# Design review: a two-helix minibinder against the Pathogenicity locus protein

The target is the Pathogenicity locus protein from Chloroflexota, possibly one domain of it.

Target sequence: MNDSARPDALRRLRTLRNIGPKMAADLLSLDIDSLEQMRSADPEALYEELRRRNGGRLDRCVLYAFRGAKYDVPWPECKDPFSPPK

Starting binder, the first parent: GEEEENEEGSTNAAREKSLAKAYDKARKEMYKAIEEYGEDSEEAEKALDKVDKIWEEAEKFMREQWGS

Predicted starting complex, target first:
């Protein structure tokens, strides 16, 4: 993997719904570096791992963002209870 | 104050709706710029920067709702 692949991955991750520069970097740290990987990922598992890394504390808005990114759902609809689209 | 919460509660609903509309509009512009100029283009980067700025405001808004 060359040095240009990381900036490209971050730029593409920023095109996900609800994902800005900070959360794109978070996703990359979790080994999510493509849109296809995000679609295959489990938002709950991604959130819990970040929460674990952050001493057990992480705003649930991050979980809601990851849900929207995976399922392309606007953030107001990503709260609990959450029903993934078909 | 309690009265401030009531006023901000009504304003918060309007702000959430406004942010959501602006965000969706900016995302449409982002996809259009990528399609027309390429994902590596200066035009696509500017459009993505605009999306990022609106998302930052939305994230700040959400944190204020959850911050207690």
């Amino acid at each position: 993997m060359n040095d240009s692949a990381r900036p490209d991955a971050l730029r593409r991750l920023r095109t996900l719904r609800n994902i800005g520069p900070k959360m794109a970097a978070d996703l990359l740290s979790l080994d999510i570096d493509s849109l296809e990987q995000m679609r295959s990922a489990d938002p709950e598992a991604l959130y819990e791992e970040l929460r674990r890394r952050n001493g057990g504390r992480l705003d649930r808005c991050v979980l809601y963002a990851f849900r929207g990114a995976k399922y392309d759902v606007p953030w107001p609809e990503c709260k609990d209870p959450f029903s993934p689209p078909k | 104050g309690e009265e401030e919460e009531n006023e901000e509660g009504s304003t918060n609903a309007a702000r959430e709706k406004s942010l959501a509309k602006a965000y969706d509009k900016a995302r449409k512009e982002m996809y259009k710029a990528i399609e027309e100029y390429g994902e590596d283009s200066e035009e696509a980067e500017k459009a993505l920067d605009k999306v990022d700025k609106i998302w930052e405001e939305a994230e700040k808004f959400m944190r204020e709702q959850w911050g207690s």

Every structure, contact and effect on binding described here comes from a prediction model's scoring of the interface; nothing has been measured.

## Helix 1 and its partners across the interface

Checked arginine 27 to threonine with tryptophan 66 to aspartate in silico; looks like a binder downgrade. In the parent, the binder's Arg27, on helix 1, hydrogen-bonds to the backbone of the target's Thr15 and lies against the target's Arg17, despite the like charges. The binder's Trp66, near the end of helix 2, covers the target's Tyr64 and Lys79. Neither replacement keeps a stable contact with the target. The likely cause is the loss of two large side chains, though the pair cannot be split. The parent stays.

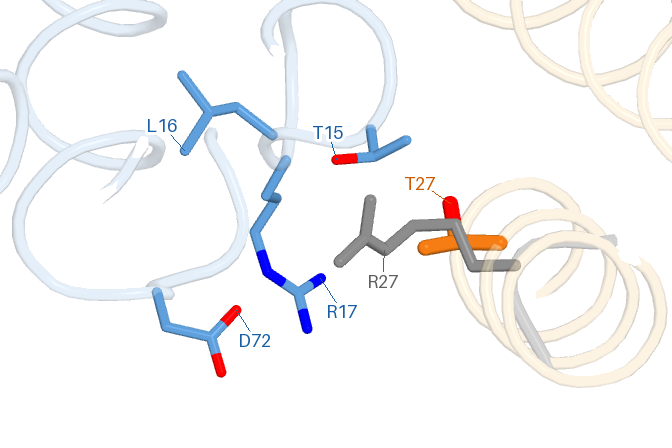
Arginine 27 to threonine, with the old side chain in gray, the new one in orange and the target's Thr15, Leu16, Arg17 and Asp72 in blue. The close-ups each come from a single predicted structure, whose polar contacts are dashed; the text follows the consensus of the predictions, so the two can differ.

Note: tyrosine 23 to tryptophan with glutamate 39 to leucine is expected to weaken the complex with the target severely. The binder's Tyr23, on helix 1, gives a side-chain hydrogen bond to the backbone of the target's Asn18 and rests on the target's Trp75. Tryptophan still touches both residues, but the hydrogen bond is gone. In the loop between the helices, the binder's Glu39 loses its salt bridge to the target's Arg12; leucine keeps only the backbone hydrogen bond to the target's Arg11 and some contact with that residue. Lost polar pairing probably matters here, but the shares of the two edits are unknown. The parent is unchanged.

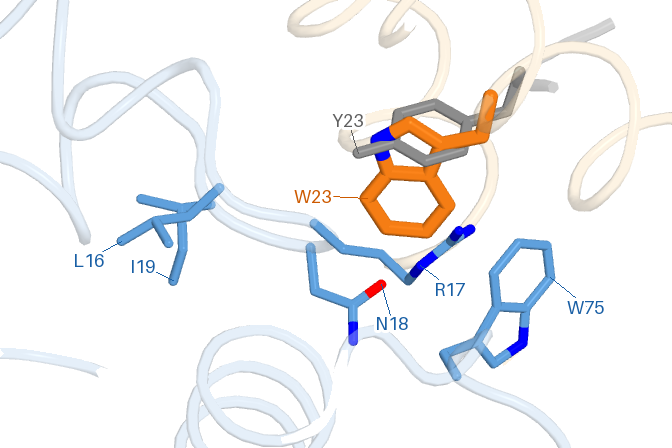
Tyrosine 23 to tryptophan, shown with the target's Leu16, Arg17, Asn18, Ile19 and Trp75.

Arginine 27 to serine with glutamate 59 to proline seems to diminish affinity greatly, by the model's estimate. The parent's Arg27 has the contacts with the target's Thr15 and Arg17 described above, while its Glu59, on helix 2, makes only marginal contact with the target's Met23. The model places neither new side chain reliably, so the contacts say little. Proline fits poorly inside a helix, which may contribute, but nothing separates it from the loss of arginine. The parent holds.

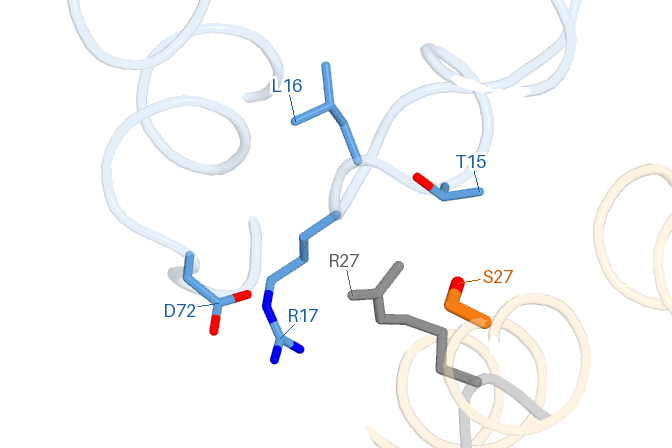
Arginine 27 to serine, shown with the target's Thr15, Leu16, Arg17 and Asp72.

Aspartate 24 to glutamate — predicted call: better. The binder's residue 24 sits on helix 1 and forms a salt bridge with the target's Arg17 both before and after the edit. Glutamate keeps the negative charge on a slightly longer side chain, which may suit this arginine better. The other recorded change is at a distance, where the binder's Trp66 now also touches the target's Trp75. The contacts do not show which of these matters more. This candidate becomes the new parent, carrying Glu24.

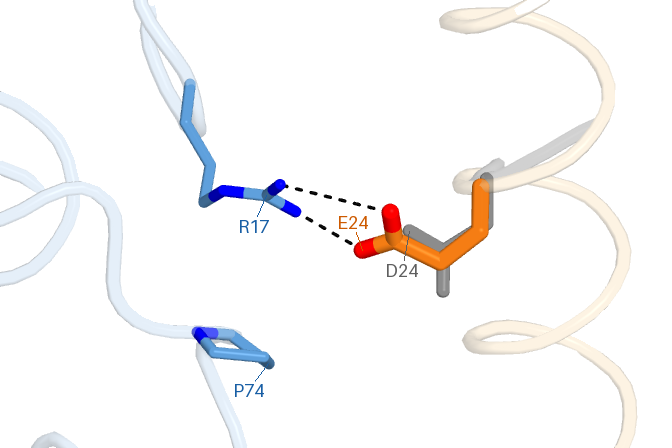
Aspartate 24 to glutamate, shown with the target's Arg17 and Pro74.

## Helix 2, from the Arg14 side to the Tyr64 side

Checked aspartate 52 to serine in silico; looks like a binder downgrade. The binder's Asp52, on helix 2, forms a salt bridge with the target's Arg14 and lies against the target's Pro21. Serine still touches the proline, but it offers the arginine only a hydrogen bond. A neutral partner probably holds a positive charge less well than an acid does. The binder's Trp66 also loses its contact with the target's Trp75. The parent, with Asp52, is kept.

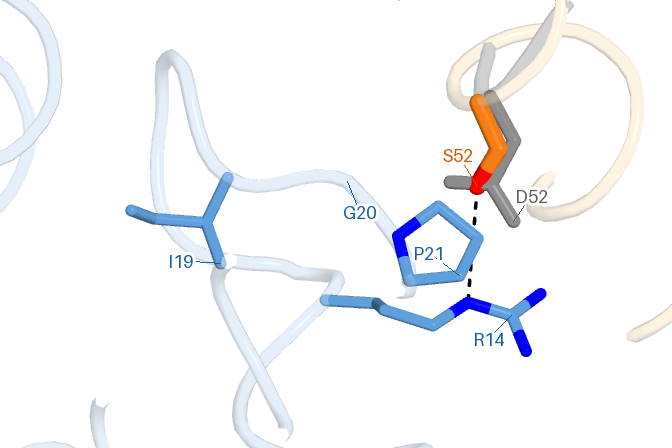
Aspartate 52 to serine, shown with the target's Arg14, Ile19, Gly20 and Pro21.

Note: lysine 53 to arginine with tryptophan 66 to tyrosine is expected to strengthen the complex with the target. Residue 53 of the binder, on helix 2, has no lasting contact with the target in either form. At position 66, tyrosine stays against the target's Tyr64 and Lys79 but gives up the target's Trp75, and the binder's Arg63 loses some of its contact with the target's Asp59. On paper the interface has shrunk, so the contacts do not explain the gain, and neither edit can claim it alone. Both are carried forward in the new parent.

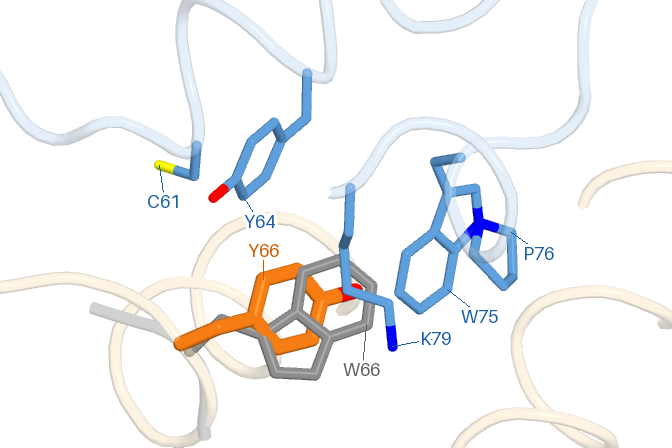
Tryptophan 66 to tyrosine, shown with the target's Cys61, Tyr64, Trp75, Pro76 and Lys79.

## The connecting loop and the binder's tail

Glutamate 39 to tyrosine seems to diminish affinity in the model. The parent's Glu39, in the loop, forms a salt bridge with the target's Arg12. Tyrosine replaces it with a side-chain hydrogen bond to the backbone of Arg12, plus a backbone hydrogen bond to the target's Arg11 and contact with its side chain. The binder's Asp40 loses its salt bridge to Arg11, while its Glu45 gains one there and its Glu16 gains one with the target's Lys79. Removing a negative charge beside two arginines is the likeliest cost. The parent keeps Glu39.

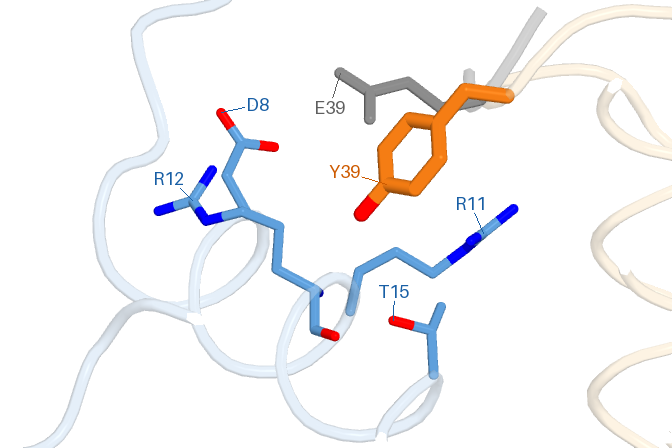
Glutamate 39 to tyrosine, shown with the target's Asp8, Arg11, Arg12 and Thr15.

Glycine 67 to alanine — predicted call: worse. The binder's Gly67 lies just past helix 2, at the tail, where it only grazes the target's Asp59. Alanine loses even that. So small a contact does not account for the result; a change in the tail's flexibility is possible, since glycine is the more flexible residue, but the contacts cannot show it. Gly67 remains in the parent.

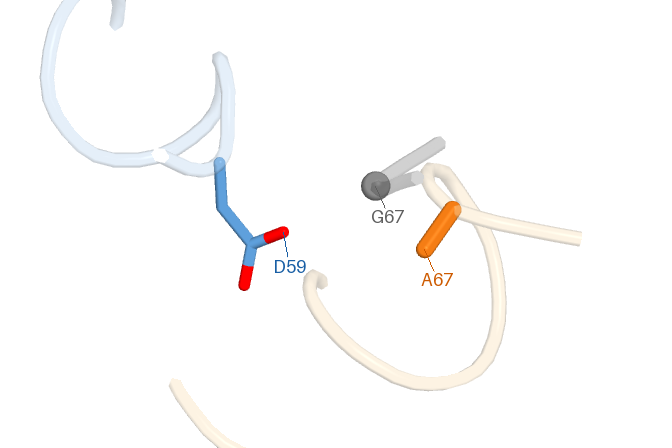
Glycine 67 to alanine, shown with the target's Asp59.

## Around the target's Arg14 and Thr15

Checked aspartate 52 to phenylalanine in silico; looks like a severe binder downgrade. The parent's Asp52 pairs with the target's Arg14 and touches its Pro21. Phenylalanine reaches more residues, lying against Arg14, Gly20 and Pro21, but it cannot form the salt bridge. Nearby, the binder's Asp49 loses its own salt bridge to Arg14, its Glu39 loses the one to the target's Arg12, and its Leu48 leaves the target's Thr15. New contacts from the binder's Glu16 to Lys79 and Ala20 to Pro76 of the target do not compensate. Lost charge pairing is the probable reason. The parent stands.

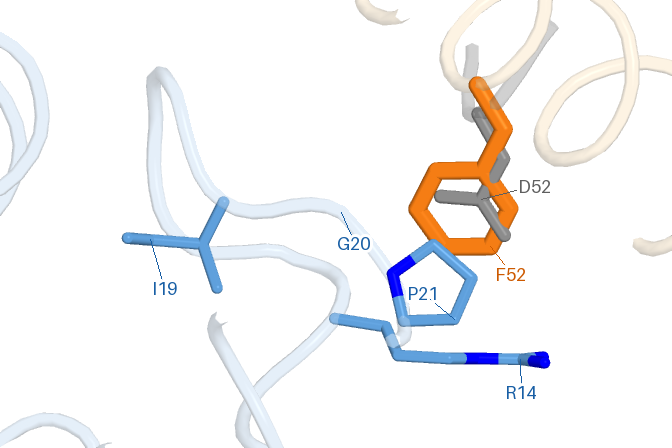
Aspartate 52 to phenylalanine, shown with the target's Arg14, Ile19, Gly20 and Pro21.

Note: methionine 30 to alanine is expected to weaken the complex with the target severely. The binder's Met30, on helix 1, rests against the target's Thr15; alanine is too short to keep any lasting contact. The binder's neighboring Tyr31 moves in, touching Thr15 and hydrogen-bonding to its backbone, while the binder's Glu16 loses contact with the target's Trp75. The lost bulk of methionine is the likely problem, and Tyr31 does not appear to make up for it. Met30 stays in the parent.

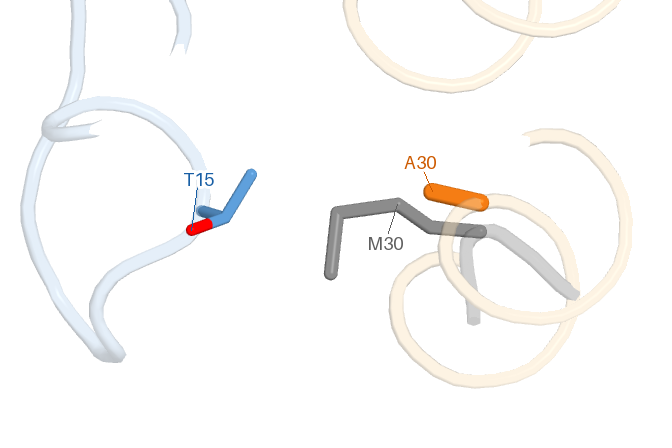
Methionine 30 to alanine, shown with the target's Thr15.

Arginine 27 to lysine, tried alone, seems to diminish affinity greatly, again as a prediction. Lysine keeps the positive charge and hydrogen-bonds to the backbone of the target's Thr15 and Leu16, one residue more than the parent's Arg27 reaches. What disappears is the contact with the target's Arg17. The binder also gains a salt bridge from Glu16 to the target's Lys79 and a hydrogen bond from Tyr31 to the backbone of Thr15. The larger arginine head group may matter through that contact with Arg17, but the size of the drop remains largely unexplained. The parent retains Arg27.

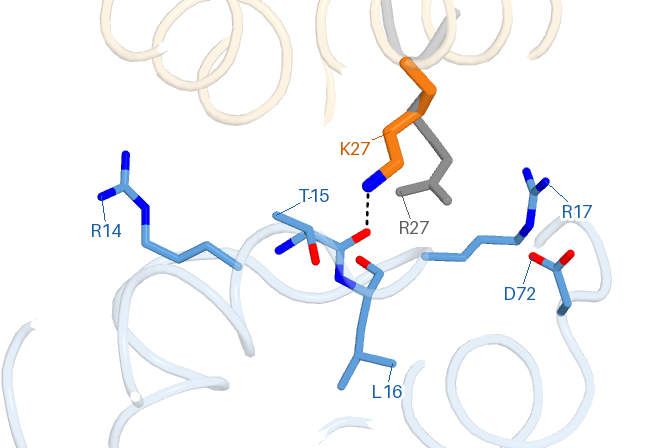
Arginine 27 to lysine as a single edit, shown with the target's Arg14, Thr15, Leu16, Arg17 and Asp72.

Arginine 27 to lysine with glutamate 45 to arginine — predicted call: much worse. Lysine 27 now hydrogen-bonds to the backbone of the target's Arg14, Thr15 and Leu16. On helix 2, the binder's Glu45 had a salt bridge with the target's Arg14, whereas arginine makes no stable contact. Its positive charge probably suits this arginine-rich surface poorly. Since the lysine edit alone already gives a large predicted loss, the share of position 45 stays open. The parent is untouched.

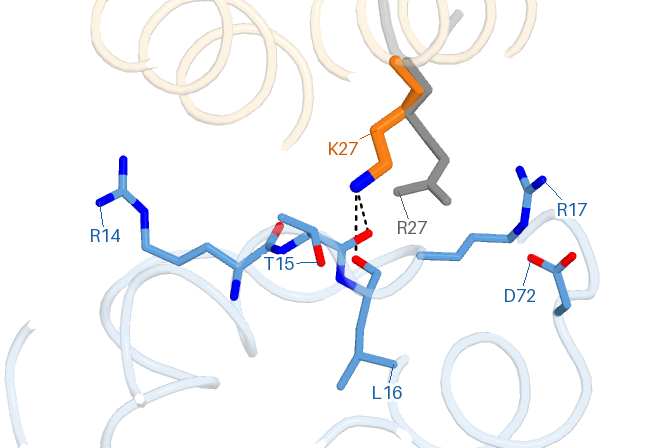
Arginine 27 to lysine in the paired candidate, shown with the target's Arg14, Thr15, Leu16, Arg17 and Asp72.

## Around the target's Trp75 and Lys79

Checked tyrosine 66 to phenylalanine in silico; looks like a binder downgrade. The parent's Tyr66 covers the target's Tyr64 and Lys79. Phenylalanine, which differs only by lacking the hydroxyl, keeps Lys79 and loses Tyr64. Elsewhere the binder gains a salt bridge from Glu16 to Lys79 and a contact from Ala20 to the target's Pro76. The hydroxyl seems to help at this position, though no hydrogen bond to the target is seen that would say how. Tyr66 is kept in the parent.

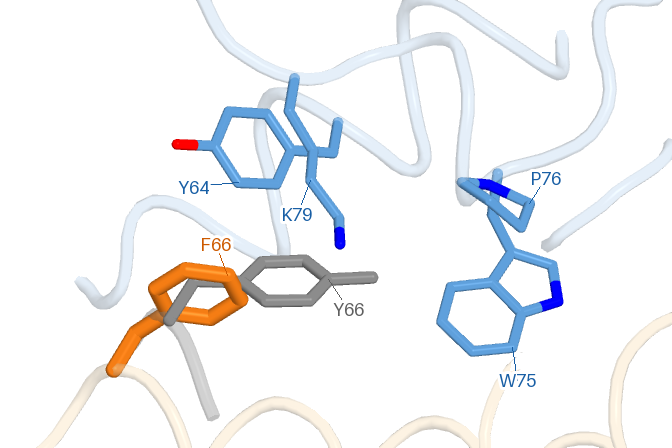
Tyrosine 66 to phenylalanine, shown with the target's Tyr64, Trp75, Pro76 and Lys79.

Note: glutamate 16 to phenylalanine is expected to weaken the complex with the target. The binder's residue 16, near the start of helix 1, touches the target's Trp75 and Pro76 in both forms, so the contacts alone do not explain the loss. One inference is that the acid's negative charge is useful near the target's Lys79, with which Glu16 pairs in several other candidates. The parent keeps Glu16.

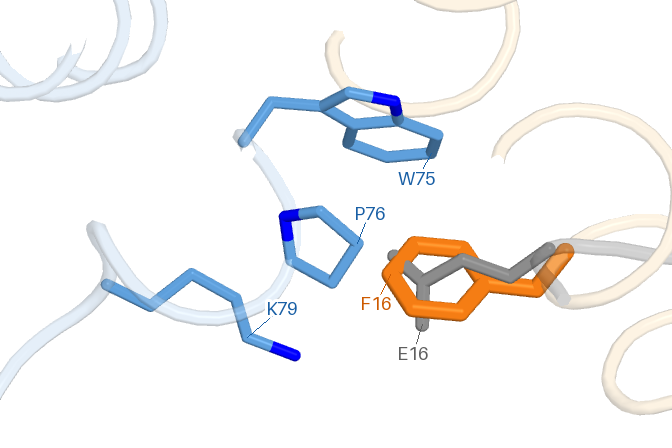
Glutamate 16 to phenylalanine, shown with the target's Trp75, Pro76 and Lys79.

Alanine 20 to valine seems to enhance affinity, according to the model. The binder's Ala20, on helix 1, touches the target's Trp75; valine touches both Trp75 and Pro76. The binder's Met62 also gains the target's Tyr64. Against this, its Glu16 leaves Trp75, its Trp55 loses a hydrogen bond to the backbone of the target's Asn18, and its Arg63 leaves the target's Cys61. Extra nonpolar surface against Trp75 and Pro76 is the likely benefit. This candidate becomes the parent, now with Val20.

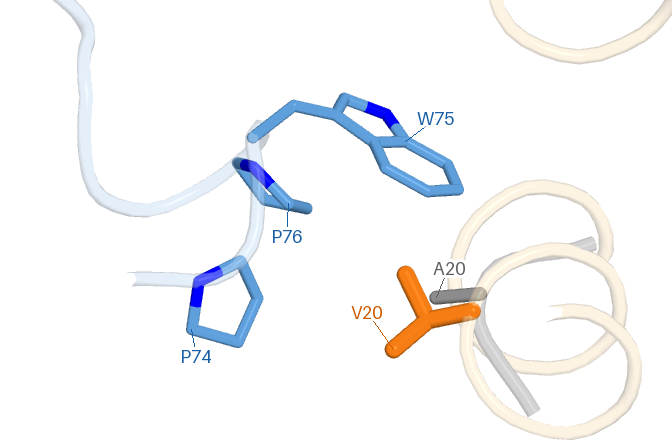
Alanine 20 to valine, shown with the target's Pro74, Trp75 and Pro76.

## The middle of helix 2

Aspartate 52 to arginine — predicted call: worse. The new side chain still touches the target's Pro21, but where the parent's Asp52 has a salt bridge with the target's Arg14, arginine brings a second positive charge close to it. Repulsion is the plain inference. The binder's Asp49 also loses its salt bridge to Arg14, and its Glu39 loses both its backbone hydrogen bond and its salt bridge to the target's Arg11. The parent holds on to Asp52.

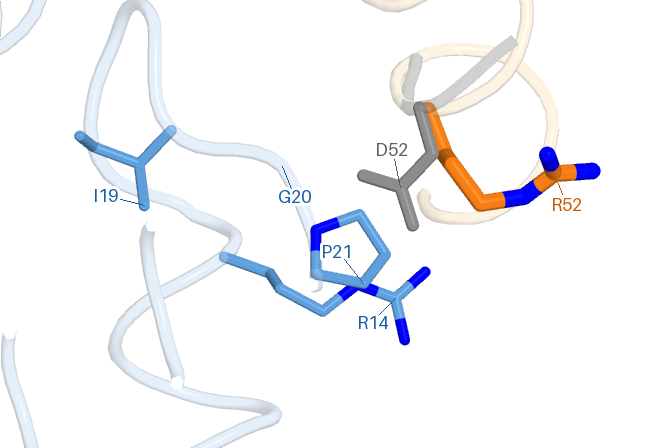
Aspartate 52 to arginine, shown with the target's Arg14, Ile19, Gly20 and Pro21.

Checked tryptophan 55 to serine in silico; looks like a severe binder downgrade. The parent's Trp55, on helix 2, lies against the target's Asn18, Ala65 and Trp75. Serine holds none of them, and the binder's Glu39 again loses its backbone hydrogen bond and salt bridge to the target's Arg11. Losing a large aromatic surface is the likely reason. The parent keeps Trp55.

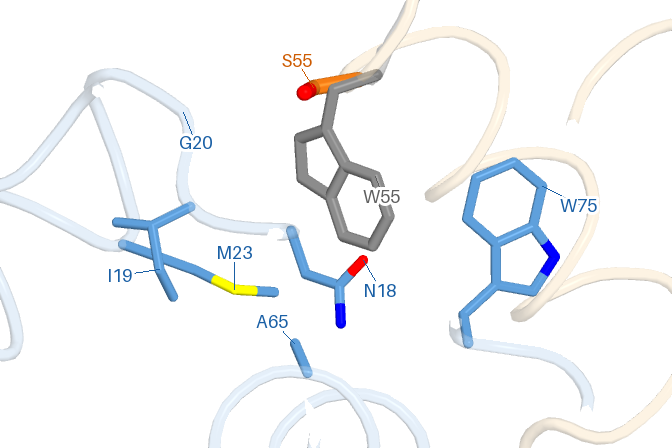
Tryptophan 55 to serine, shown with the target's Asn18, Ile19, Gly20, Met23, Ala65 and Trp75.

The best design overall is therefore the parent with Val20, Glu24, Arg53 and Tyr66, predicted to bind far better than the starting binder.

Final binder: GEEEENEEGSTNAAREKSLVKAYEKARKEMYKAIEEYGEDSEEAEKALDKVDRIWEEAEKFMREQYGS

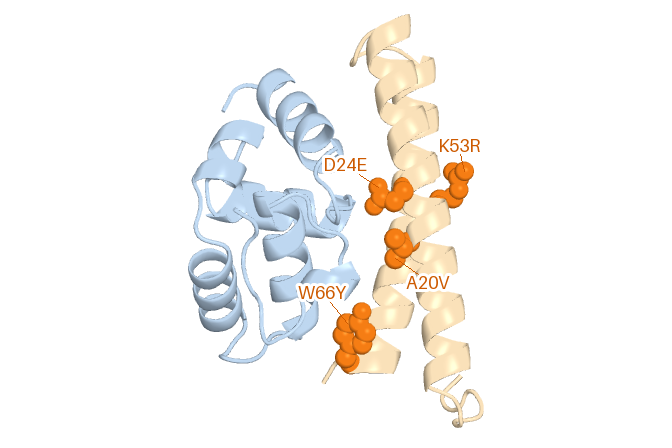
The whole final complex, with the target in pale blue, the binder in pale orange and the side chains that differ from the start as orange spheres.

## What this target wants from a binder

The predictions favor acids facing the target's arginines. Position 52 is the best-tested case: serine, phenylalanine and arginine each score worse than aspartate beside Arg14. Glutamate is favored at 39 near Arg11 and Arg12, and at 24 opposite Arg17, where it beats aspartate. Glutamate at 45 fits the pattern, but was tested only in a pair. Added positive charge near Arg14 is best avoided.

Arginine 27 is the exception to that charge rule. Lysine alone costs a great deal, and threonine and serine also do worse, though only in pairs. Keep arginine there.

Around the target's Trp75, the predictions favor nonpolar bulk: valine over alanine at 20 and tryptophan at 55. Methionine at 30 does similar work against Thr15. Trimming 30 or 55 to a small residue is predicted to be very costly. Not every position nearby wants more grease, however, since glutamate outscores phenylalanine at 16.

At 66, tyrosine is preferred to phenylalanine; its advantage over tryptophan is less certain, because lysine 53 changed in the same candidate. Glycine at 67 is worth keeping, for reasons the contacts do not reveal. Tyrosine 23 and glutamate 59 are sensible to leave alone, but their replacements were never tested singly.